Q: The target is dihydrodipicolinate reductase from Alphaproteobacteria, possibly one domain of it: MNLRTALAASLIAATTLPLAGMAEAAPLGRAEVTKLFPGQFEAQVKGYRVNFTGSRGGSITGVAYGQQDTGRWFMKGSALCVSFDKWTKGEAKCGRISQQGGWYVAKGNDGDVLKFRRTDLAQN

The starting binder is an antibody Fv: VH: QITLKESGPTLVKPTQTLTLTCTFSGFSLSTWDVIVSWIRQPPGKALEWLASIFFFDIKPNNPSLKSRLTVTKDTSKNQVVLTMTNMDPVDTATYYCARGYGSAFTPNELDIWGQGTLVTVSS VL: DIQMTQSPSSLSTSVGDRVTITCRASQDIEDNLAWYQQKPGKAPKLLIYAADKLQSGVASRFSGSGSGTDFTFTISSLQPEDVATYFCQQSYSVPFTFGQGTKLEIK

The two are predicted to dock like this:
Amino acid sequence: MNLRTALAASLIAATTLPLAGMAEAAPLGRAEVTKLFPGQFEAQVKGYRVNFTGSRGGSITGVAYGQQDTGRWFMKGSALCVSFDKWTKGEAKCGRISQQGGWYVAKGNDGDVLKFRRTDLAQN
Amino acid sequence: QITLKESGPTLVKPTQTLTLTCTFSGFSLSTWDVIVSWIRQPPGKALEWLASIFFFDIKPNNPSLKSRLTVTKDTSKNQVVLTMTNMDPVDTATYYCARGYGSAFTPNELDIWGQGTLVTVSS
Amino acid sequence: DIQMTQSPSSLSTSVGDRVTITCRASQDIEDNLAWYQQKPGKAPKLLIYAADKLQSGVASRFSGSGSGTDFTFTISSLQPEDVATYFCQQSYSVPFTFGQGTKLEIK
């Protein structure tokens, strides 16, 4: 599983493509990915759920299963990069972001890594 | 060829701490698309998921076992270690380690399992 | 915790027969369901994932269907080597619970 943390602006835009195996949307550009911040998100990795919050200034916090961590996000071209102090020991993990079935999908060189969606849009 | 093998004691006394090691061959734990899970099965009974460790040091545990479980990963040795404190005869079971691998959209399927090791908890 | 109820608990049938095993989740788990086969003294083997997708290397006589709370596992034509216990497992939320199993025997 390639872990590249990914964030998206269009979680509410219900462009639900019905099936895995259909052509995925083209990866989002740098500006599109950057506009996701600030935001609160839920990431899913094979049924495990991790909540994270990213600031406009490049900080992130993550919470899962009674554990928490802090770190940074930044852009490398159009790829979103994330590091956590404990969870990645400061090592950045990067991925290109696309949309699929109401989720954002982070992909690295080895295939799909995780999916995530925005959770803070319910505040209005 | 990808294999997993559990090793550790097969007989443990009540209140002792169990330590089991899962050793991997044919792939690296340093890849971050791999999730390792510990599963147990009491004789003649259903399988029970115990704990996992996935790409970060995020370590979900079965809430029914509270803080008895610790899972650690040593990528230099290609090993995952389960520690389970305060063993009791009801913990007698075959203990398996298993790998989950694949797409972000596949559920937590365990596609490769170790052979299992029976741990008996008895005075 | 999400409870997984399998039925029947045991089943005895003939080679060549169609076998159907059901699994019901105590809440909606979407398609987050896997089916495993376990022979005596062996580790479980994954047969079906995501409710209806056949694992690589698994015979095409095995299939799965369903979503939500009700799931079905089918062996289209039972073979002697299919004698085993079969388990479903949900992977929707922690703890990832298994069904109690269905023991399949040949008459």

How does it sit?

A: The structures and outcomes here are computed, not measured, and real binding may differ. H: and L: mark the binder's heavy and light chains, unprefixed residues are the target's, and numbering is sequential along each chain.

The antibody gathers around K46, G47 and Y48. CDR-H2 reaches Y65, F84 and W87, while H:W32 lies against K93 and V113. CDR-H3 touches K46 and extends to V105, L114 and K115, and CDR-L3 meets R49.

Q: How does the first round, H:F54L/L:S93D, rank against the start?

A: Above it in predicted binding, so it becomes the current lead. In CDR-H2, leucine keeps phenylalanine's contact with Y48 and adds Y65. In CDR-L3, serine only grazes R49, and aspartate grazes R49 and Y65. The binder shifts, bringing H:F55 onto Y48 and V50 while H:S52 leaves Y48. A smaller hydrophobic residue may fit better here, but neither edit is tested alone.

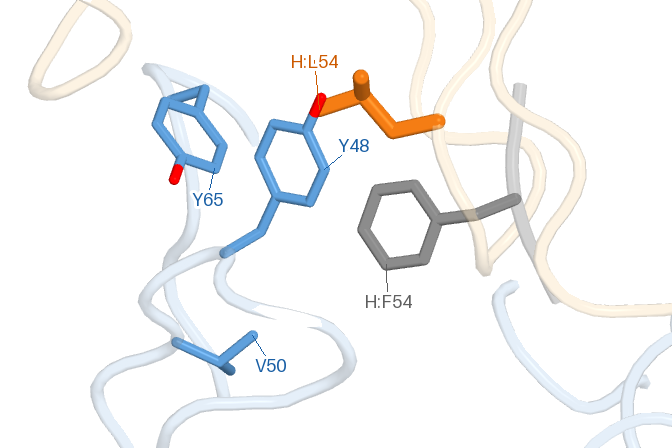
H:F54L near Y48, V50 and Y65, with the old side chain gray, the new one orange and target residues blue. Dashes in these pictures mark polar contacts in a single prediction; the discussion ignores those that don't recur across predictions.

Q: Would I regret ordering H:W32D?

A: Probably; predicted binding gets far worse. In the current lead this CDR-H1 tryptophan rests on V45. The variant has no reliable pose, so lost hydrophobic packing is only a plausible cause.

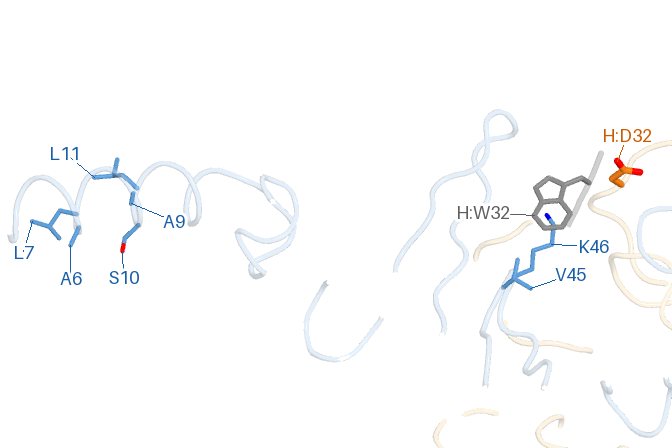
H:W32D, with target residues including V45 and K46.

Q: Does H:W32Y improve the fit?

A: No, modelled binding worsens greatly. Tyrosine loses V45 and finds no lasting partner, and in the altered pose H:F55 leaves V45 and V50. An aromatic ring alone seems insufficient; tryptophan's larger surface may matter.

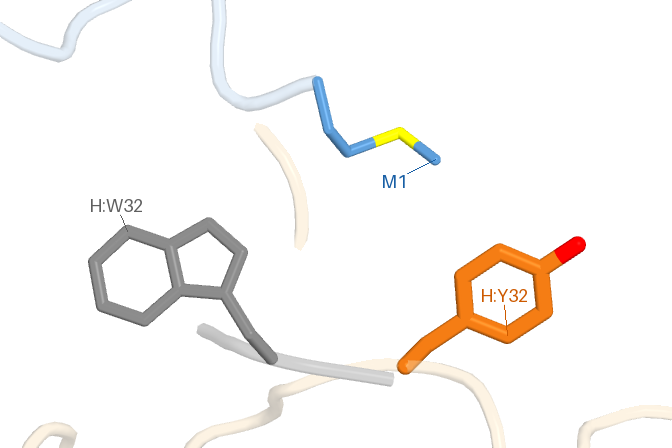
H:W32Y and M1, with the old binder overlaid on the new pose.

Q: How would you rate H:G102E?

A: Harmful, the prediction suggests. This CDR-H3 glycine just brushes K46, whereas glutamate lies against K46 and Y48. However, the binder moves, and H:A104 loses V113 while H:F105 loses K115. Making room for a side chain may cost more than an acid beside a lysine gains.

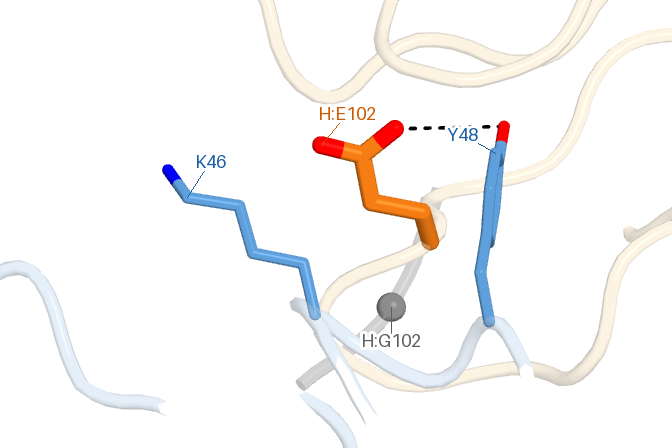
H:G102E near K46 and Y48, with the old binder overlaid on the new pose.

Q: Is H:I35V/H:E109S predicted to strengthen or weaken binding?

A: Predicted to strengthen it, and both edits carry forward. Valine, one carbon smaller, preserves the CDR-H1 contact with Y48. In CDR-H3, H:E109 no longer holds its starting salt bridge to K46, and serine has no stable contact either. H:N108 loses a backbone hydrogen bond to K46. These contacts don't explain the gain.

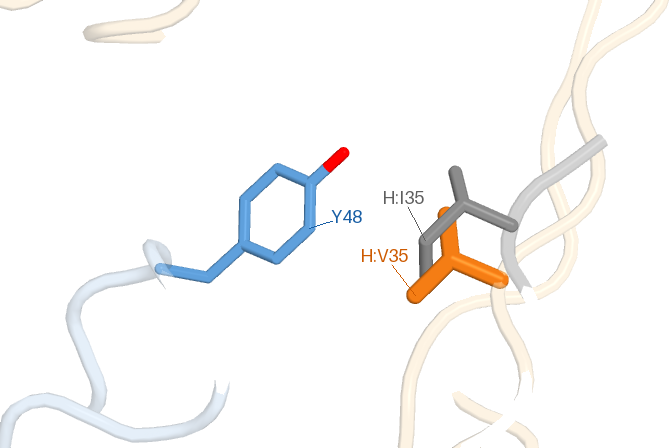
H:I35V beside Y48.

Q: Stronger or weaker for H:G102S/L:S91G?

A: Weaker, as modelled. H:S102 replaces glycine's faint contacts with a hydrogen bond to the K46 backbone, while neither residue at the CDR-L3 site steadily engages the target. The pose changes, separating H:F55 from V50 and L:F96 from Y48. That fits a preference for H:G102, though either edit could be responsible.

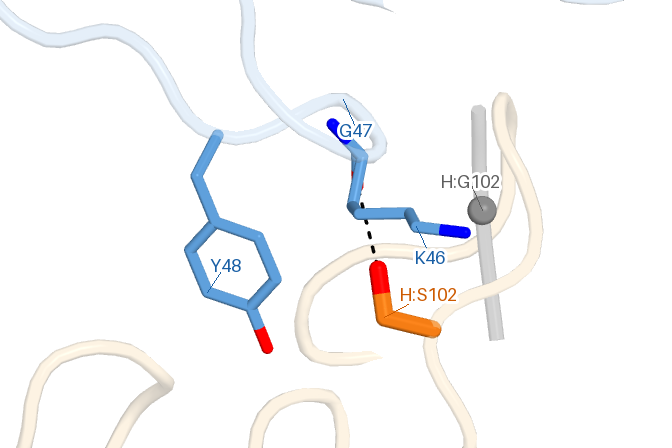
H:G102S near K46, G47 and Y48.

Q: Where does H:Y101T rank?

A: About level with the current lead in predicted binding, and it isn't kept. The CDR-H3 tyrosine touches M1, while threonine has no consistent partner, and the salt bridge from H:D33 to K46 also goes. The M1 contact appears dispensable.

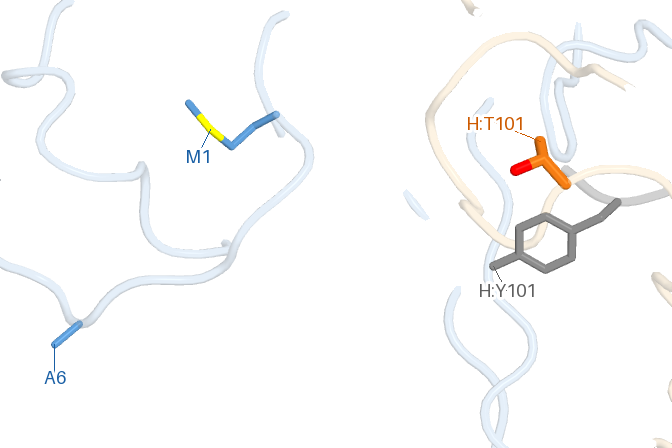
H:Y101T with M1 and A6.

Q: Is L:Y92W an order I'd regret?

A: No, it improves predicted binding and joins the current lead. Both residues lie against R49 and share a backbone hydrogen bond with it. The broader indole may suit arginine's flat, charged group better. Elsewhere, H:I58 gains A64, H:F105 gains V105, and H:N108 trades Y48 for K46.

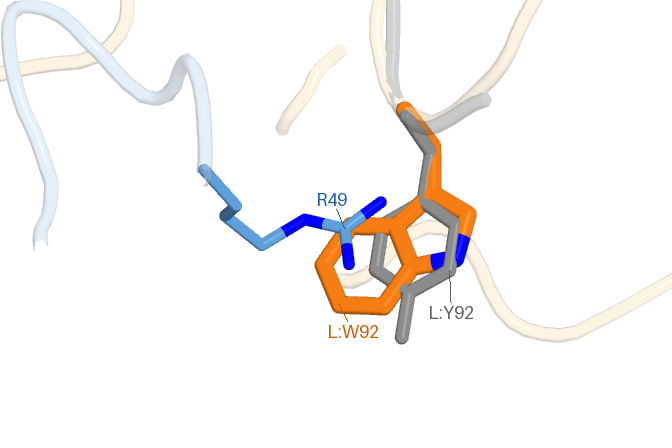
L:Y92W beside R49.

Q: Does H:W32D/H:F55L improve complementarity?

A: No, computed binding is far worse. H:W32 now touches V45 and hydrogen-bonds to D112; aspartate does neither and may be repelled by D112. H:F55 covers V45, Y48 and V50, whereas leucine, in a shifted pose, meets K46 and Y48. Both edits give up contact with target valines, though H:W32D is already very damaging alone.

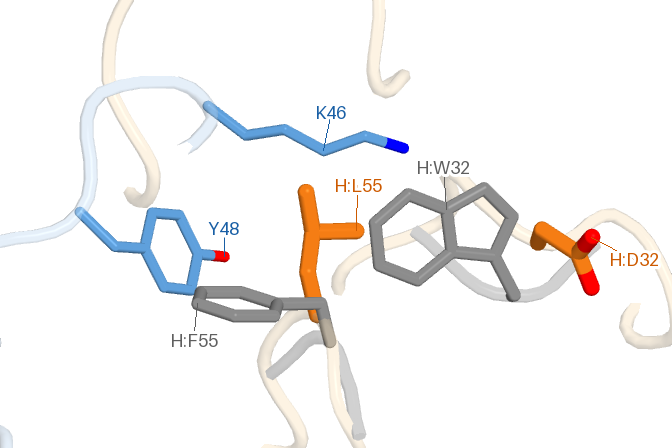
H:W32D/H:F55L with K46 and Y48, the old binder overlaid on the new pose.

Q: What is your rating of H:G102E/H:F105K?

A: Very harmful, by prediction. Glycine's backbone hydrogen bond to K46 goes, as does phenylalanine's packing against V105, V113, L114 and K115. Neither replacement settles on the target, and the binder moves. Lysine probably suits this largely hydrophobic patch poorly, but its share isn't isolated.

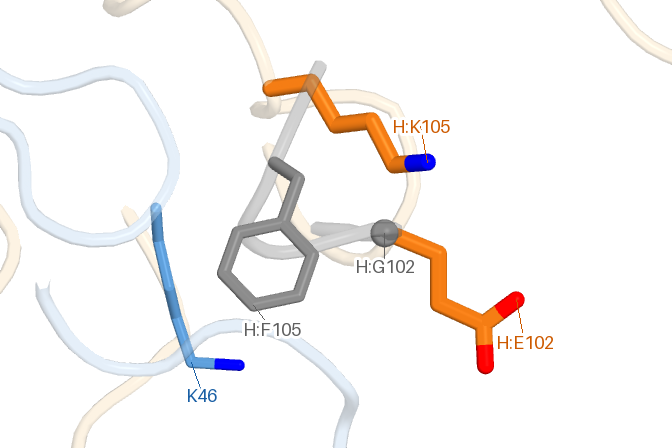
H:G102E/H:F105K with K46, the old binder overlaid on the new pose.

Q: Should H:L54R/H:G102S strengthen or weaken binding?

A: It is predicted to weaken it greatly. In the current lead, leucine sits against Y48 and Y65 and glycine bonds to K46. The variant cannot be placed with confidence. A long, charged arginine may disrupt the tyrosine contacts, and serine may contribute.

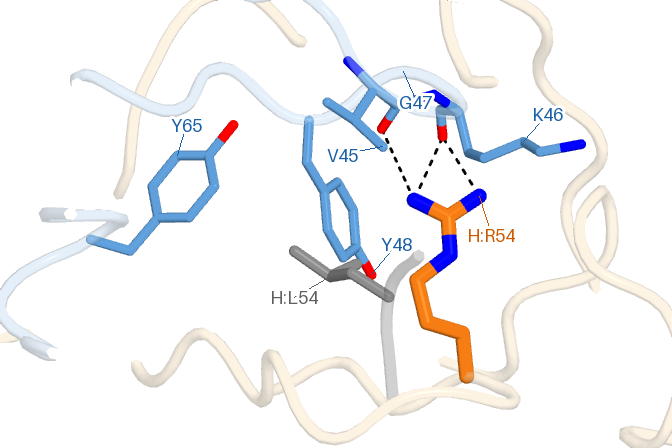
H:L54R, with target residues including Y48 and Y65.

Q: Which word fits H:D33T/H:S103G, stronger or weaker?

A: Weaker, in the prediction. In CDR-H1, threonine still touches K46 but cannot form aspartate's salt bridge. Serine and glycine in CDR-H3 both merely skim K46, and H:P107 loses G47. Lost charge pairing or a looser loop could explain it.

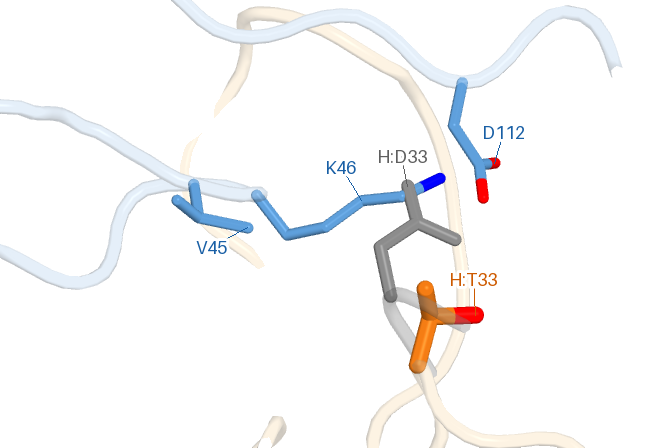
H:D33T near V45, K46 and D112.

Q: How does L:W92Q compare with the current lead?

A: Far below it in predicted binding. Glutamine hydrogen-bonds to R49 but lacks tryptophan's packing, and H:W32 loses D112. With tyrosine also ranking below tryptophan, R49 seems to favor a broad aromatic face.

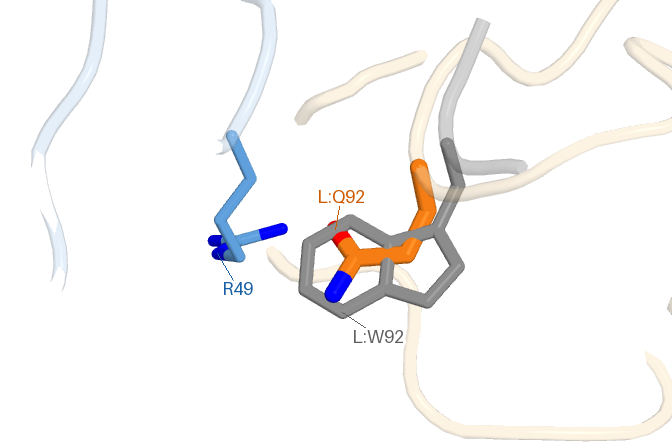
L:W92Q beside R49.

Q: Would I regret H:P107A?

A: Probably; expected binding gets worse. Proline rests against G47, whereas alanine only brushes K46, and neighboring H:N108 switches from K46 to Y48. The ring may both supply contact and hold CDR-H3 in shape.

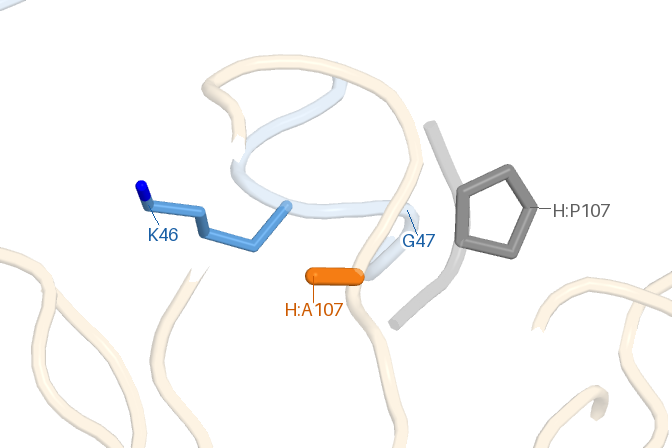
H:P107A near K46 and G47.

Q: Does H:L54M make a better fit?

A: No, predicted binding worsens sharply. Methionine touches Y48 and Y65 just as leucine does, but the binder repositions and H:W32 loses V45 and D112. Leucine's branched shape may set the pose in a way that hydrophobicity alone cannot.

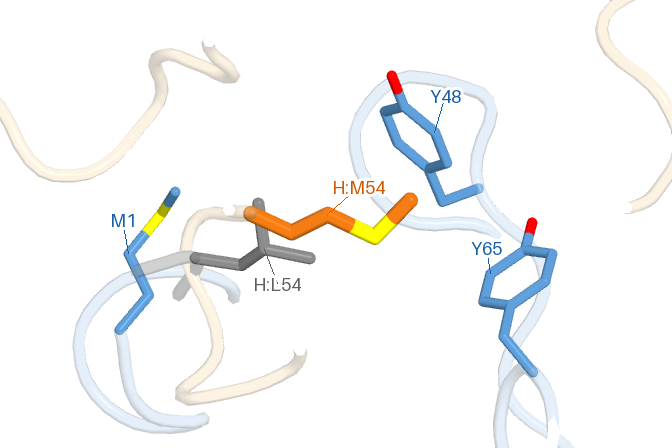
H:L54M with M1, Y48 and Y65.

Q: How do you rate the round with H:W32D/H:A104F?

A: Most likely harmful, as modelled. Aspartate again gives up V45 and D112. Alanine touches V113 and bonds backbone to backbone with K46; phenylalanine spreads over V105, V113 and L114 but loses that bond as the pose changes. The drop is milder than in the other H:W32D rounds, so the added packing may compensate partly, but H:A104F is untested alone.

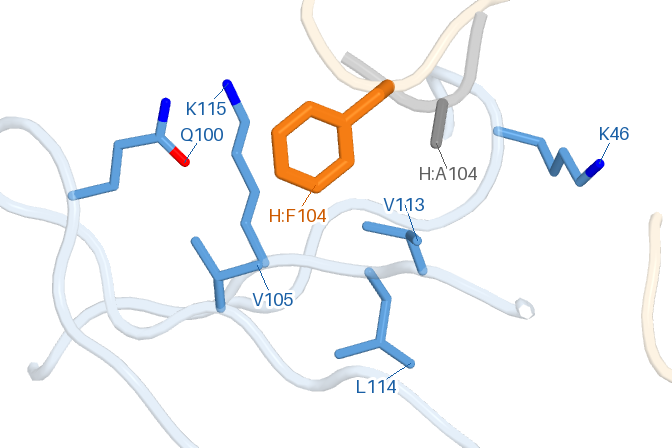
H:A104F, with target residues including K46, V105, V113 and L114.

Q: Which design ranks best overall?

A: The one carrying H:I35V/H:F54L/H:E109S/L:Y92W/L:S93D. Its predicted binding is far better than the start's, with moderate confidence in the interface. Its sequence is: VH: QITLKESGPTLVKPTQTLTLTCTFSGFSLSTWDVVVSWIRQPPGKALEWLASILFFDIKPNNPSLKSRLTVTKDTSKNQVVLTMTNMDPVDTATYYCARGYGSAFTPNSLDIWGQGTLVTVSS VL: DIQMTQSPSSLSTSVGDRVTITCRASQDIEDNLAWYQQKPGKAPKLLIYAADKLQSGVASRFSGSGSGTDFTFTISSLQPEDVATYFCQQSWDVPFTFGQGTKLEIK

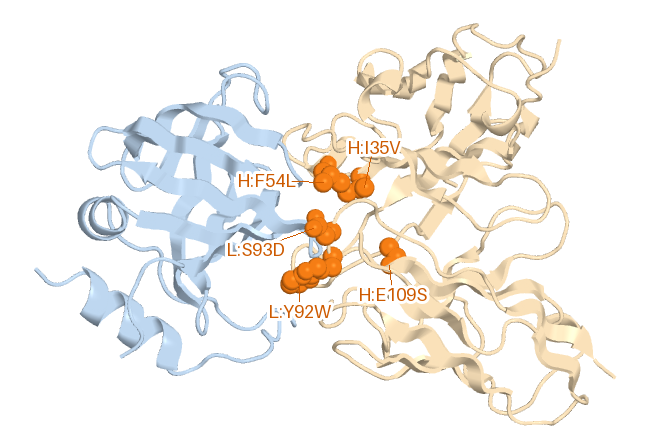
The whole final complex, target pale blue and binder pale orange, with side chains that differ from the start as orange spheres.

Q: What does this target want from a binder?

A: The predictions favor large aromatics around a closely fitted center. The clearest cases are H:W32 against V45 and D112, L:W92 against R49, and branched H:L54 against Y48 and Y65. H:F55 and H:F105 cover hydrophobic patches, though their evidence comes from paired edits.

Around K46 and G47, they favor tiny H:G102, rigid H:P107 and probably acidic H:D33. They disfavor shrinking either tryptophan, putting charges at the hydrophobic contacts, and adding a side chain at H:G102. Even a conservative swap or a new local contact can come with a shifted pose and lost packing elsewhere.